The target is a Zf-PARP-domain-containing protein from the fungus Gymnopus androsaceus JB14, or possibly one domain of it. Its binding site combines strands bearing hydrophobic side chains, a loop rich in lysine and arginine, the N-terminus and part of a helix.

Target sequence: MPGYCLEYASTSRAKCKGRKPCGGTVIHQGSLRLGCTVEFNGKECFAWRHWGCTTTKVIANMKAQFPDASDVDGFEELRAGDQAKIIQAWKDGRVADEDSVSKSFFKPPSFSNPSLDCQSFEC

The binder is a 63-residue miniprotein with two helices joined by a loop.

Starting sequence: SNEEEEDERIFREFQDFMDDEWDDVLREAGIDAEKFDDDEGENFQRIMPILVRRFRRRRAAAG

Modelled complex:
């Protein structure tokens, strides 16, 4: 049974092991990623994927080992907003659409304050 | 800077190799990448020998 961990990518070296369109893409530094532990020469390394491309099957596997999301290695080091997203994924059995691969990969979120964004469009 | 440093370097090399070879290893194992998660533990067990064999061969060729 593989182990799991959660972290923000420390570099941009890893490539996502998820399904398309996320699979094979670079996991940029600072991105929330899920690692599945594999063993090489008696040591652990990780098959990383973007959190946003975590499937219902993987969540089911994690819930079988960790009924409480907070027991996953690295969870307590995450920002509160990301902790809440992961807790919600445990409840739902899936990653929310707004957190999924399409949003983390294609365009920056519309984190323009409504006032700032309206400024741009007044021209 | 000894056996620990050497192990860390090999570990990182293996990590990079896994990233580079992932799709080809799945193909060799006959695993559809879109269905990998359906049997995650079993699929890891199937691909690890292939990864290790390919990694060993790559390192031997590089020497």
């Amino acid at each position: 049974m593989p182990g799991y961990c959660l972290e923000y990518a420390s570099t941009s070296r890893a490539k996502c092991k998820g399904r398309k369109p996320c699979g094979g893409t670079v996991i940029h530094q600072g991105s929330l990623r899920l690692g599945c532990t594999v063993e090489f020469n008696g040591k652990e390394c990780f098959a990383w994927r973007h959190w946003g491309c975590t499937t219902t099957k993987v969540i089911a596997n994690m819930k079988a080992q960790f009924p409480d999301a907070s027991d996953v290695d690295g969870f307590e080091e995450l920002r509160a907003g990301d902790q809440a997203k992961i807790i919600q994924a445990w409840k739902d059995g899936r990653v929310a659409d707004e957190d999924s691969v399409s949003k983390s990969f294609f365009k920056p979120p519309s984190f323009s304050n409504p006032s700032l964004d309206c400024q741009s469009f007044e021209c | 800077s000894n056996e620990e440093e050497e192990d860390e370097r090999i570990f990182r090399e293996f990590q990079d190799f896994m990233d580079d070879e992932w799709d080809d290893v799945l193909r060799e194992a006959g695993i559809d990448a879109e269905k990998f998660d359906d049997d995650e533990g079993e699929n890891f067990q199937r691909i690890m020998p292939i990864l290790v064999r390919r990694f060993r061969r790559r390192r031997a060729a590089a020497g």

All structures and outcomes here are computed, and no binder has been made or assayed. Each step applies changes to the template, meaning the best design so far.

## Step 1: W22Q + M48S

Binder Trp22, in helix 1, lies against target Lys17, and Met48, in helix 2, against target Val38. For this variant, predicted affinity falls sharply, and the template is kept. No reliable bound arrangement emerges. Losing nonpolar surface from both helices is a plausible cause, though the two changes cannot be separated.

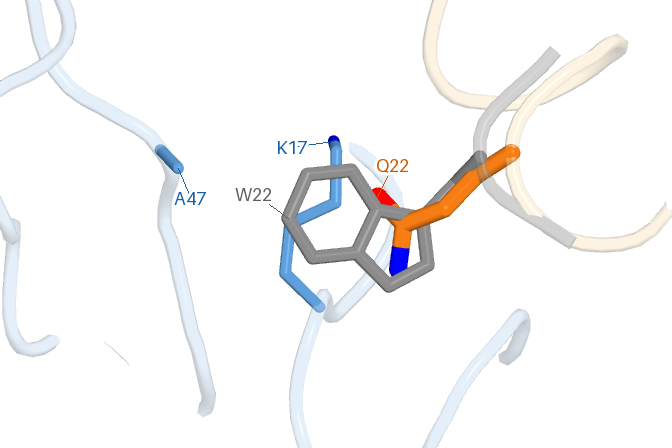
W22Q near target Lys17 and Ala47, with the old side chain gray, the new one orange and target residues blue. Dashes in these pictures mark polar contacts in a single prediction; a bond that most other predictions lack is treated as absent in the text.

## Step 2: D16S + A33Y

Binder Asp16, in helix 1, forms a salt bridge with target Arg13, while Ala33, in the loop, has no lasting contact. With both changes present, the modelled hold on the target stays about the same, so the template stands. Ser16 gives up the bridge, while Tyr33 hydrogen-bonds to the target's Gly18 backbone and rests on Arg19 and Lys20. Gain and loss may cancel.

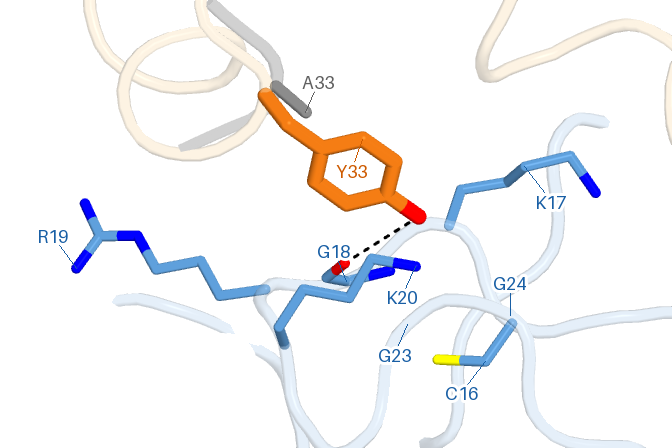
A33Y beside target Gly18, Arg19 and Lys20.

## Step 3: E40D + V52A

In binder helix 2, Glu40 touches target Pro2, hydrogen-bonds to Tyr4 and Asn61 and pairs with Arg49. Binder Val52 meets target Phe40. This variant is predicted to bind more loosely and is dropped. Ala52 still reaches Phe40, but Asp40 trades all its partners for target Lys57, and binder Asp37 loses target Thr55. The shorter acid may fill this site poorly, although Ala52 could contribute.

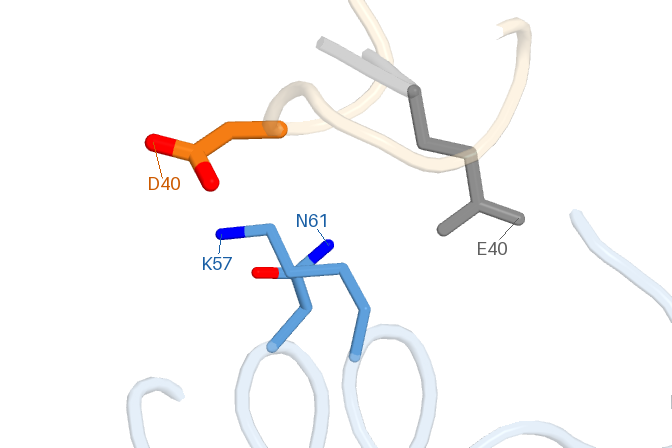
E40D near target Lys57 and Asn61, with the old binder laid onto the new pose.

## Step 4: F11Y + V52L

Binder Phe11, in helix 1, sits on target Glu44 and Cys45, and Val52 on target Phe40. The pair is best regarded as neutral for predicted binding and is not adopted. Tyr11 keeps Cys45 and hydrogen-bonds to the Glu44 backbone, while Leu52 keeps Phe40. Both conservative changes seem to preserve the existing fit.

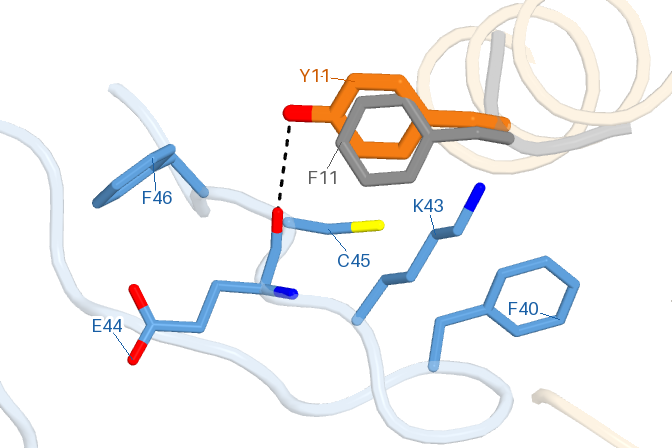
F11Y beside target Glu44, Cys45 and Phe46.

## Step 5: E34D

Glu34, in the binder loop, leans on target Arg19 and hydrogen-bonds to the Lys20 backbone. The computed outcome is no real change in binding, and the template stays. Asp34 keeps the Lys20 bond and makes a backbone hydrogen bond to Arg19, so the shorter acid appears to serve equally well.

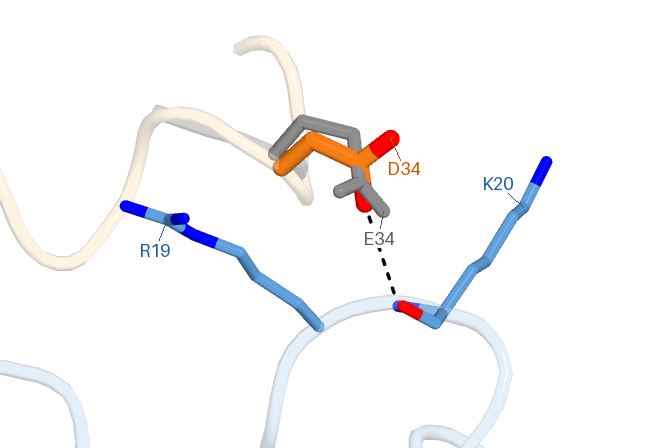
E34D with target Arg19 and Lys20.

## Step 6: F14M + D19Y

In binder helix 1, Phe14 contacts target Phe40 and Cys45, while Asp19 touches target Ala14 and Lys15 and pairs with Lys17. Predicted affinity falls relative to the template, which is retained. Met14 reaches only Phe40. Tyr19 hydrogen-bonds to the target backbone at Cys16 and Lys17 and extends to Gly23 and Gly24. The lost salt bridge and added bulk may be responsible, but neither change is isolated.

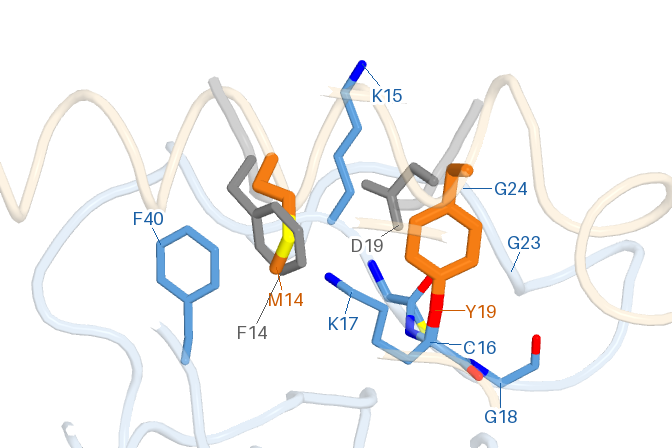
D19Y and F14M near target Lys17, Gly23 and Phe40, with the old binder laid onto the new pose.

## Step 7: D19G + D37Q

Binder Asp19 pairs with target Lys17. Asp37, in the binder loop, pairs with target Arg49, hydrogen-bonds to Thr55 and touches Val58. With these changes, the hold is expected to loosen greatly, and both are discarded. The binder cannot be placed with confidence, perhaps because two salt bridges are removed and glycine tends to destabilize a helix.

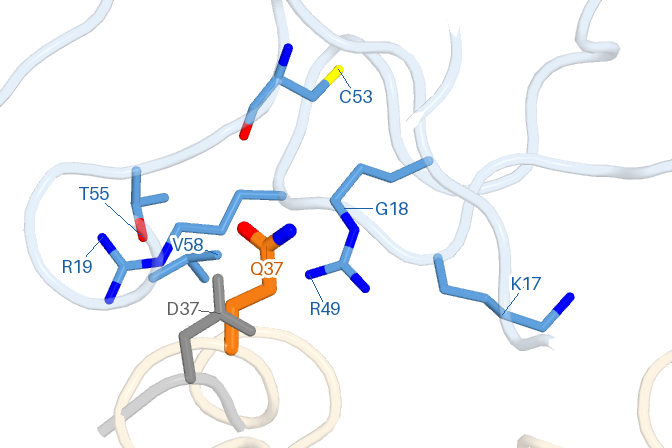
D37Q near target Arg49, Thr55 and Val58.

## Step 8: D7E + D19N

Binder Asp7, in helix 1, forms a salt bridge with target Lys43, as Asp19 does with target Lys17. The variant is predicted to bind much like the template, which stays. Glu7 finds no steady partner, while Asn19 hydrogen-bonds to target Lys17 and the backbone of Arg13 and Lys15. A small polar residue can apparently stand in for the charge at position 19.

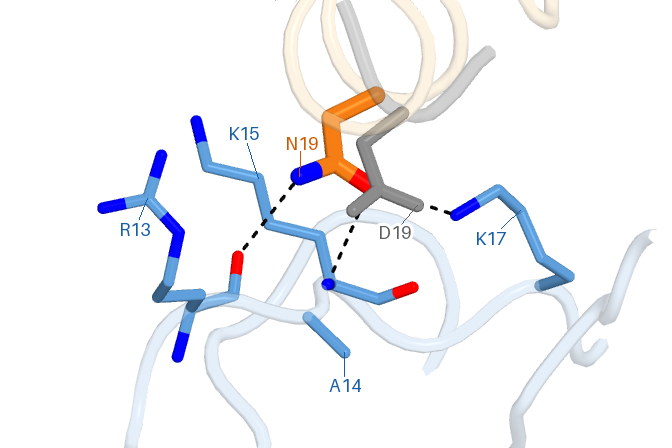
D19N among target Arg13, Ala14, Lys15 and Lys17.

## Step 9: E40I

Binder Glu40 lies against target Pro2 and makes polar contacts with Tyr4, Arg49 and Asn61. E40I counts as a predicted upgrade to binding and enters the template. Ile40 rests on Pro2 and Asn61, while binder Gln15 gains target Cys45 and binder Trp22 gains target Ala47. Glutamate's bonds may not have repaid the cost of shedding water, which a nonpolar side chain largely avoids.

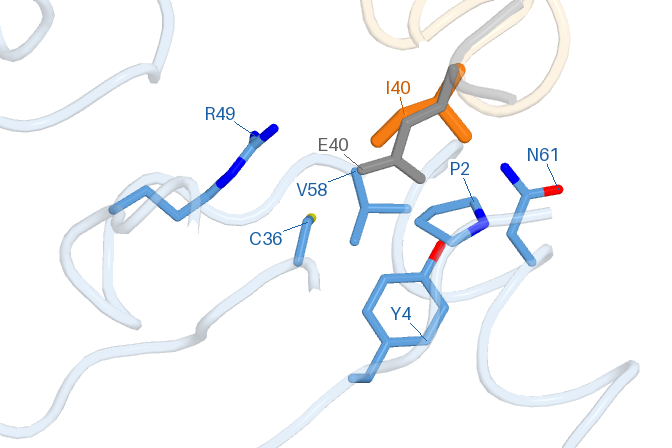
E40I near target Pro2, Tyr4, Arg49 and Asn61.

## Step 10: E34D + F44M

Binder Glu34 holds target Arg19 and Lys20, and Phe44, in helix 2, covers target Pro2, Cys36, Val38 and Ala47. The modelled outcome is essentially unchanged binding, so neither change is kept. Asp34 only grazes its partners, and Met44 retains just Cys36. The contacts do not explain why these losses cost so little.

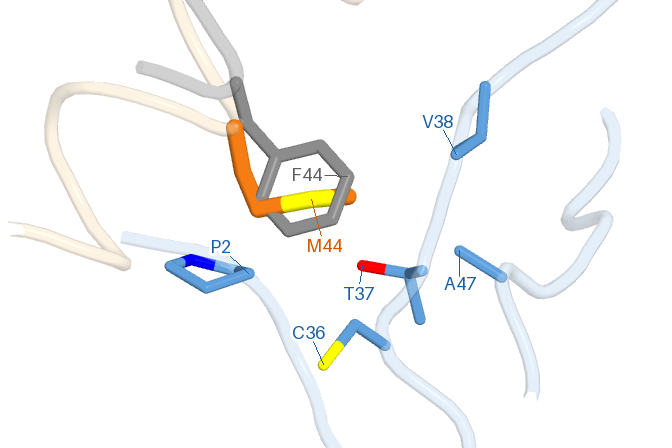
F44M near target Pro2, Cys36, Val38 and Ala47.

## Step 11: E34D + D38E

In the binder loop, Glu34 hydrogen-bonds to target Arg19 and Lys20, and Asp38 forms a salt bridge with that same arginine. Predicted affinity stays level, and the template is unchanged. Asp34 preserves the hydrogen bonds, while Glu38 merely brushes target Lys57. The bridge from position 38 therefore seems dispensable.

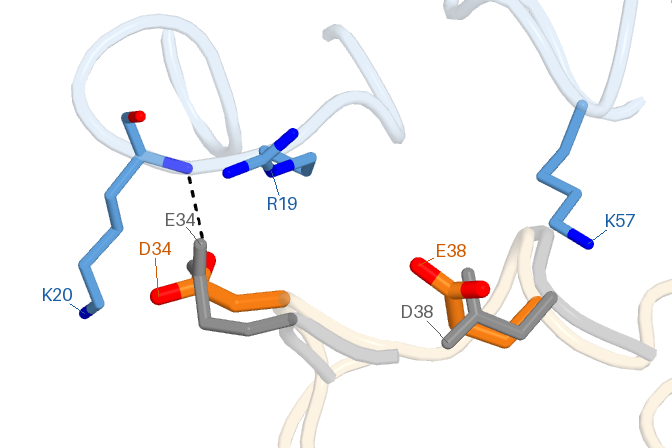
E34D and D38E with target Arg19, Lys20 and Lys57.

## Step 12: K35R

Lys35, in the binder loop, makes no persistent contact. With arginine there, the hold is expected to remain as it is, and the template stands. Arg35 also stays clear of the target, which probably explains why this exchange of like charges matters little.

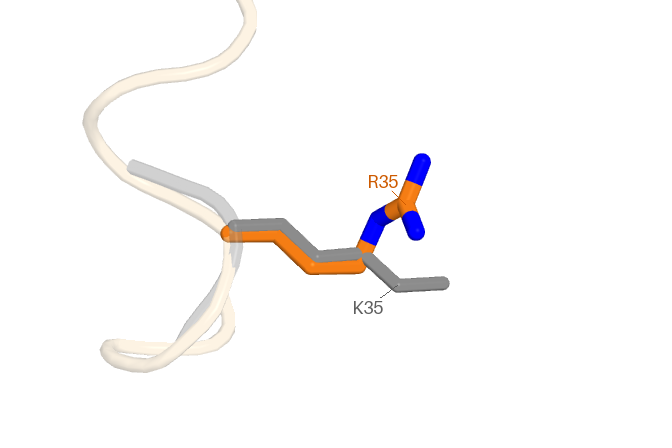
K35R, with no target residue close enough to be drawn.

## Step 13: D16E + W22L

Binder Asp16 pairs with target Arg13, and Trp22 spans target Lys17 and Ala47. The variant is predicted to bind far more loosely and is set aside. It yields no dependable model of the complex. Both variants lacking Trp22 fare this way, suggesting that its broad ring matters, although each carries a second change.

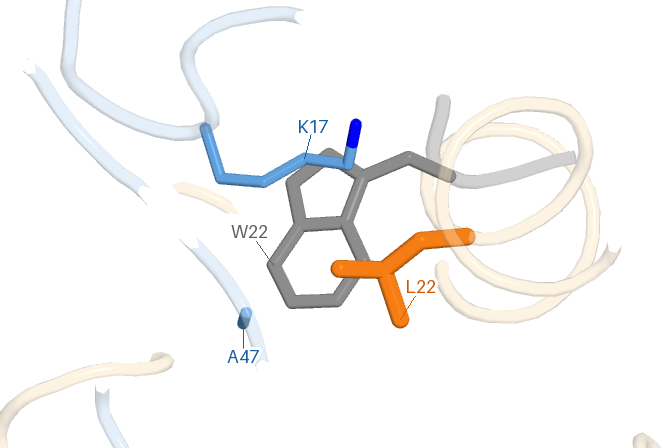
W22L near target Lys17 and Ala47.

## Step 14: F14M + E34D

Binder Phe14 sits on target Phe40 and Cys45, and Glu34 engages target Arg19 and Lys20. Together the changes amount to a large predicted upgrade, and both join the template. Met14 keeps those partners and adds target Lys43, while Asp34 retains the hydrogen bonds. Binder Phe11 gains target Phe46, and binder Met48 gains target Phe40.

E34D alone is neutral on the earlier template, which hints that flexible methionine fits the strands better. However, F14M is never tried alone and fares worse alongside D19Y, so any benefit may depend on context.

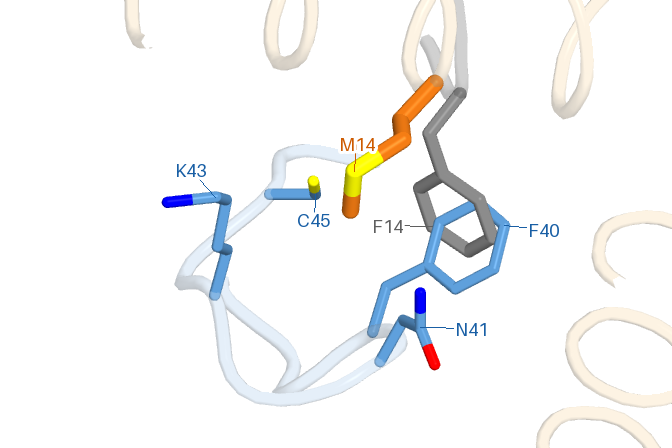
F14M among target Phe40, Asn41, Lys43 and Cys45.

## Step 15: G41P

Binder Gly41, early in helix 2, has only glancing contact with target Met1 and Pro2. The computed outcome is a loss of binding, so glycine stays. Pro41 lies against Met1, and the contacts offer no clear explanation. Proline's rigid backbone may strain this part of the helix.

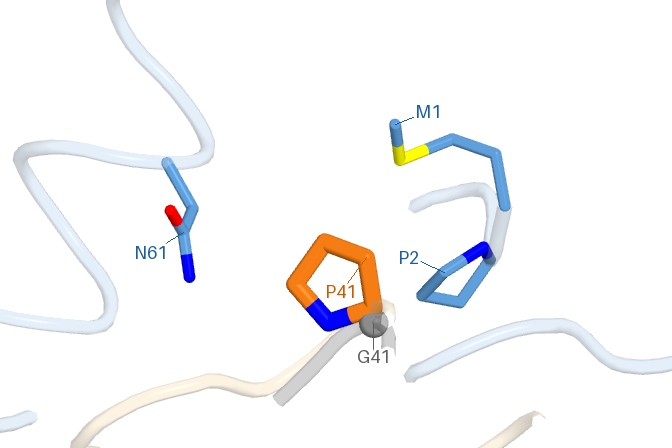
G41P near target Met1, Pro2 and Asn61.

## Step 16: D23F + D38E

Binder Asp23, in helix 1, has no steady partner, and Asp38 now pairs with target Lys57. Predicted affinity rises, and both changes are carried forward. Phe23 lies on target Lys17, Gly23 and Gly24, while Glu38 scarcely reaches Lys57. Binder Phe17 and Met18 also gain target Phe40. Glycines leave backbone exposed for a flat ring to cover, a plausible source of the gain, though D23F is not isolated.

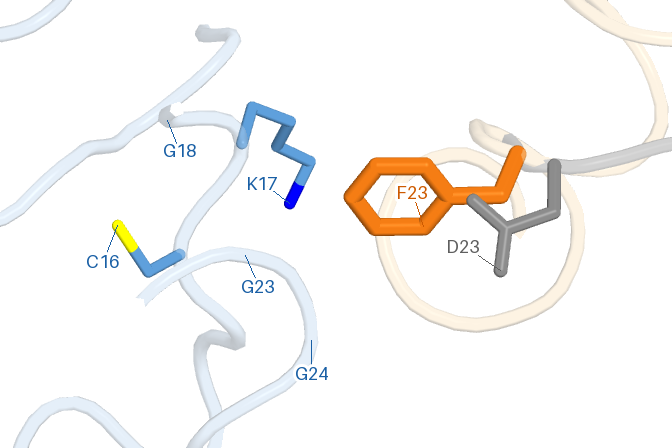
D23F beside target Lys17, Gly23 and Gly24.

## Step 17: M18W + D19Y

Binder Met18, in helix 1, nestles among target Val38, Phe40, Cys45 and Ala47, while Asp19 engages target Ala14, Lys15 and Lys17. With both replaced, the modelled hold loosens drastically, and the template is kept. No trustworthy bound structure results. Two large neighboring rings probably crowd a closely fitted surface, and the Lys17 salt bridge is also forfeited.

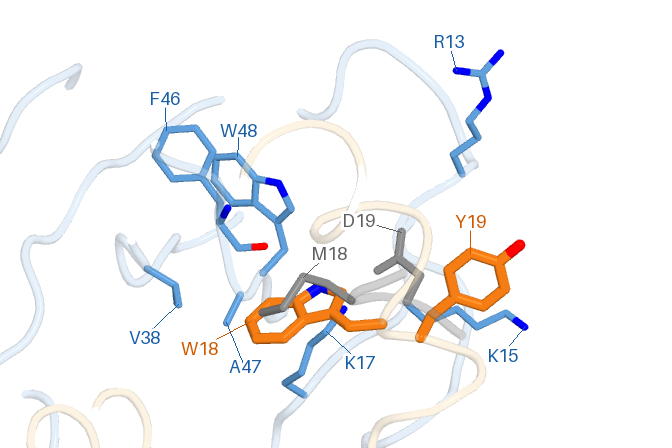
M18W and D19Y near target Lys17, Val38 and Ala47, with the variant laid onto the template's pose.

## Step 18: A33R

Binder Ala33 only skims target Arg19. The variant is predicted to bind like the template and is not adopted. Arg33 hydrogen-bonds to the target's Gly23 backbone, but as with tyrosine earlier, a new contact from this loop position seems to add little.

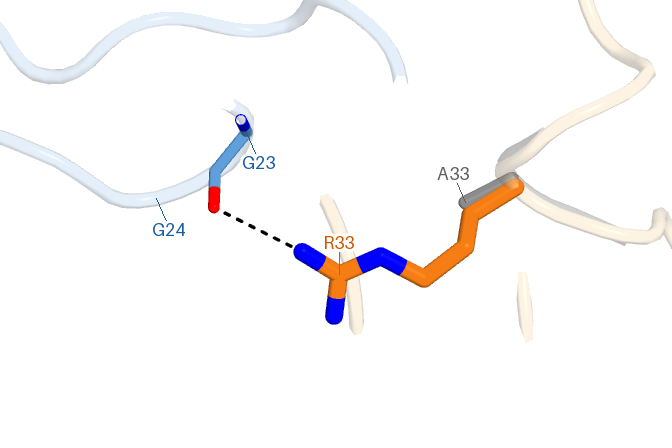
A33R beside target Gly23 and Gly24.

## Step 19: F17K + D34S

Binder Phe17, in helix 1, rests on target Phe40, and Asp34 hydrogen-bonds to the target's Lys20 backbone. The pair is a large predicted downgrade and is rejected. The new lysine makes no lasting contact, Ser34 only grazes target Arg19, and binder Asp7 and Ile10 lose target Lys43. Lost packing and a less negative binder facing a basic site may both contribute.

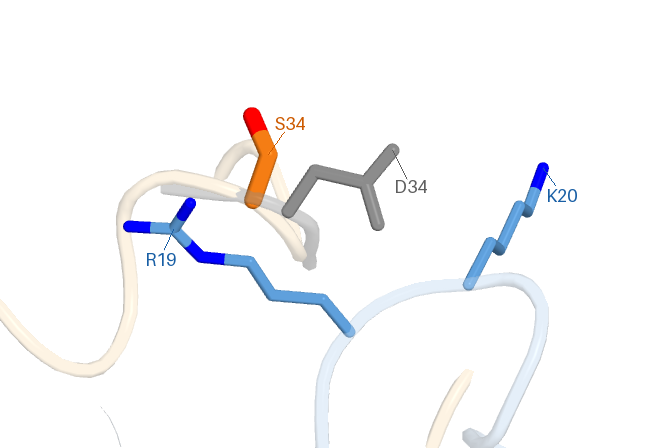
D34S near target Arg19 and Lys20.

## The resulting design and the target's preferences

The best design is that of step 16, which carries F14M + D23F + E34D + D38E + E40I. It is predicted to bind far better than the start, with a confidently modelled interface.

Final sequence: SNEEEEDERIFREMQDFMDDEWFDVLREAGIDADKFDEDIGENFQRIMPILVRRFRRRRAAAG

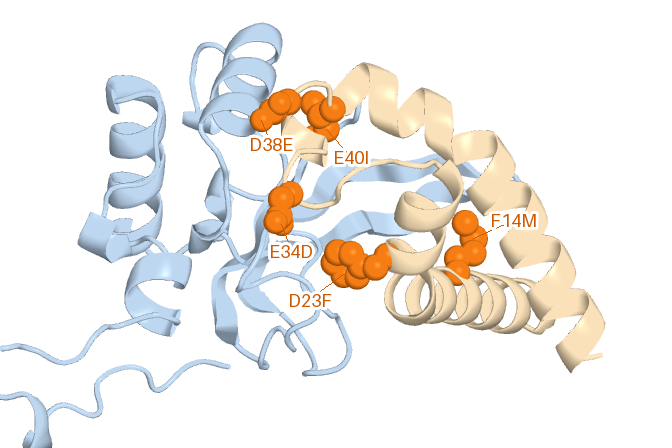
The final complex, with the target pale blue, the binder pale orange and side chains that differ from the start as orange spheres.

The predictions favor nonpolar cover for the target's strands around Val38, Phe40 and Cys45, supplied by binder Phe11, Met14, Phe17, Met18, Phe44 and Phe55. Beside target Pro2, they prefer isoleucine to an acid at binder position 40. The best design also sets two aromatic rings, Trp22 and Phe23, against target Lys17, with the latter extending over target Gly23 and Gly24.

Around this core, the predictions favor short acidic or polar side chains: binder Asp19 facing target Lys17, with asparagine tolerated, binder Asp37 facing target Arg49, and either acid at position 34 beside the target's Lys20 backbone. The changes tried at binder positions 33 and 35 offer little.

The predictions argue against proline at binder position 41. With less certainty, because these changes come in pairs, they also disfavor shrinking Trp22, placing large rings at 18 or 19, putting glycine at 19 or lysine at 17, and removing the acids at 34 and 37.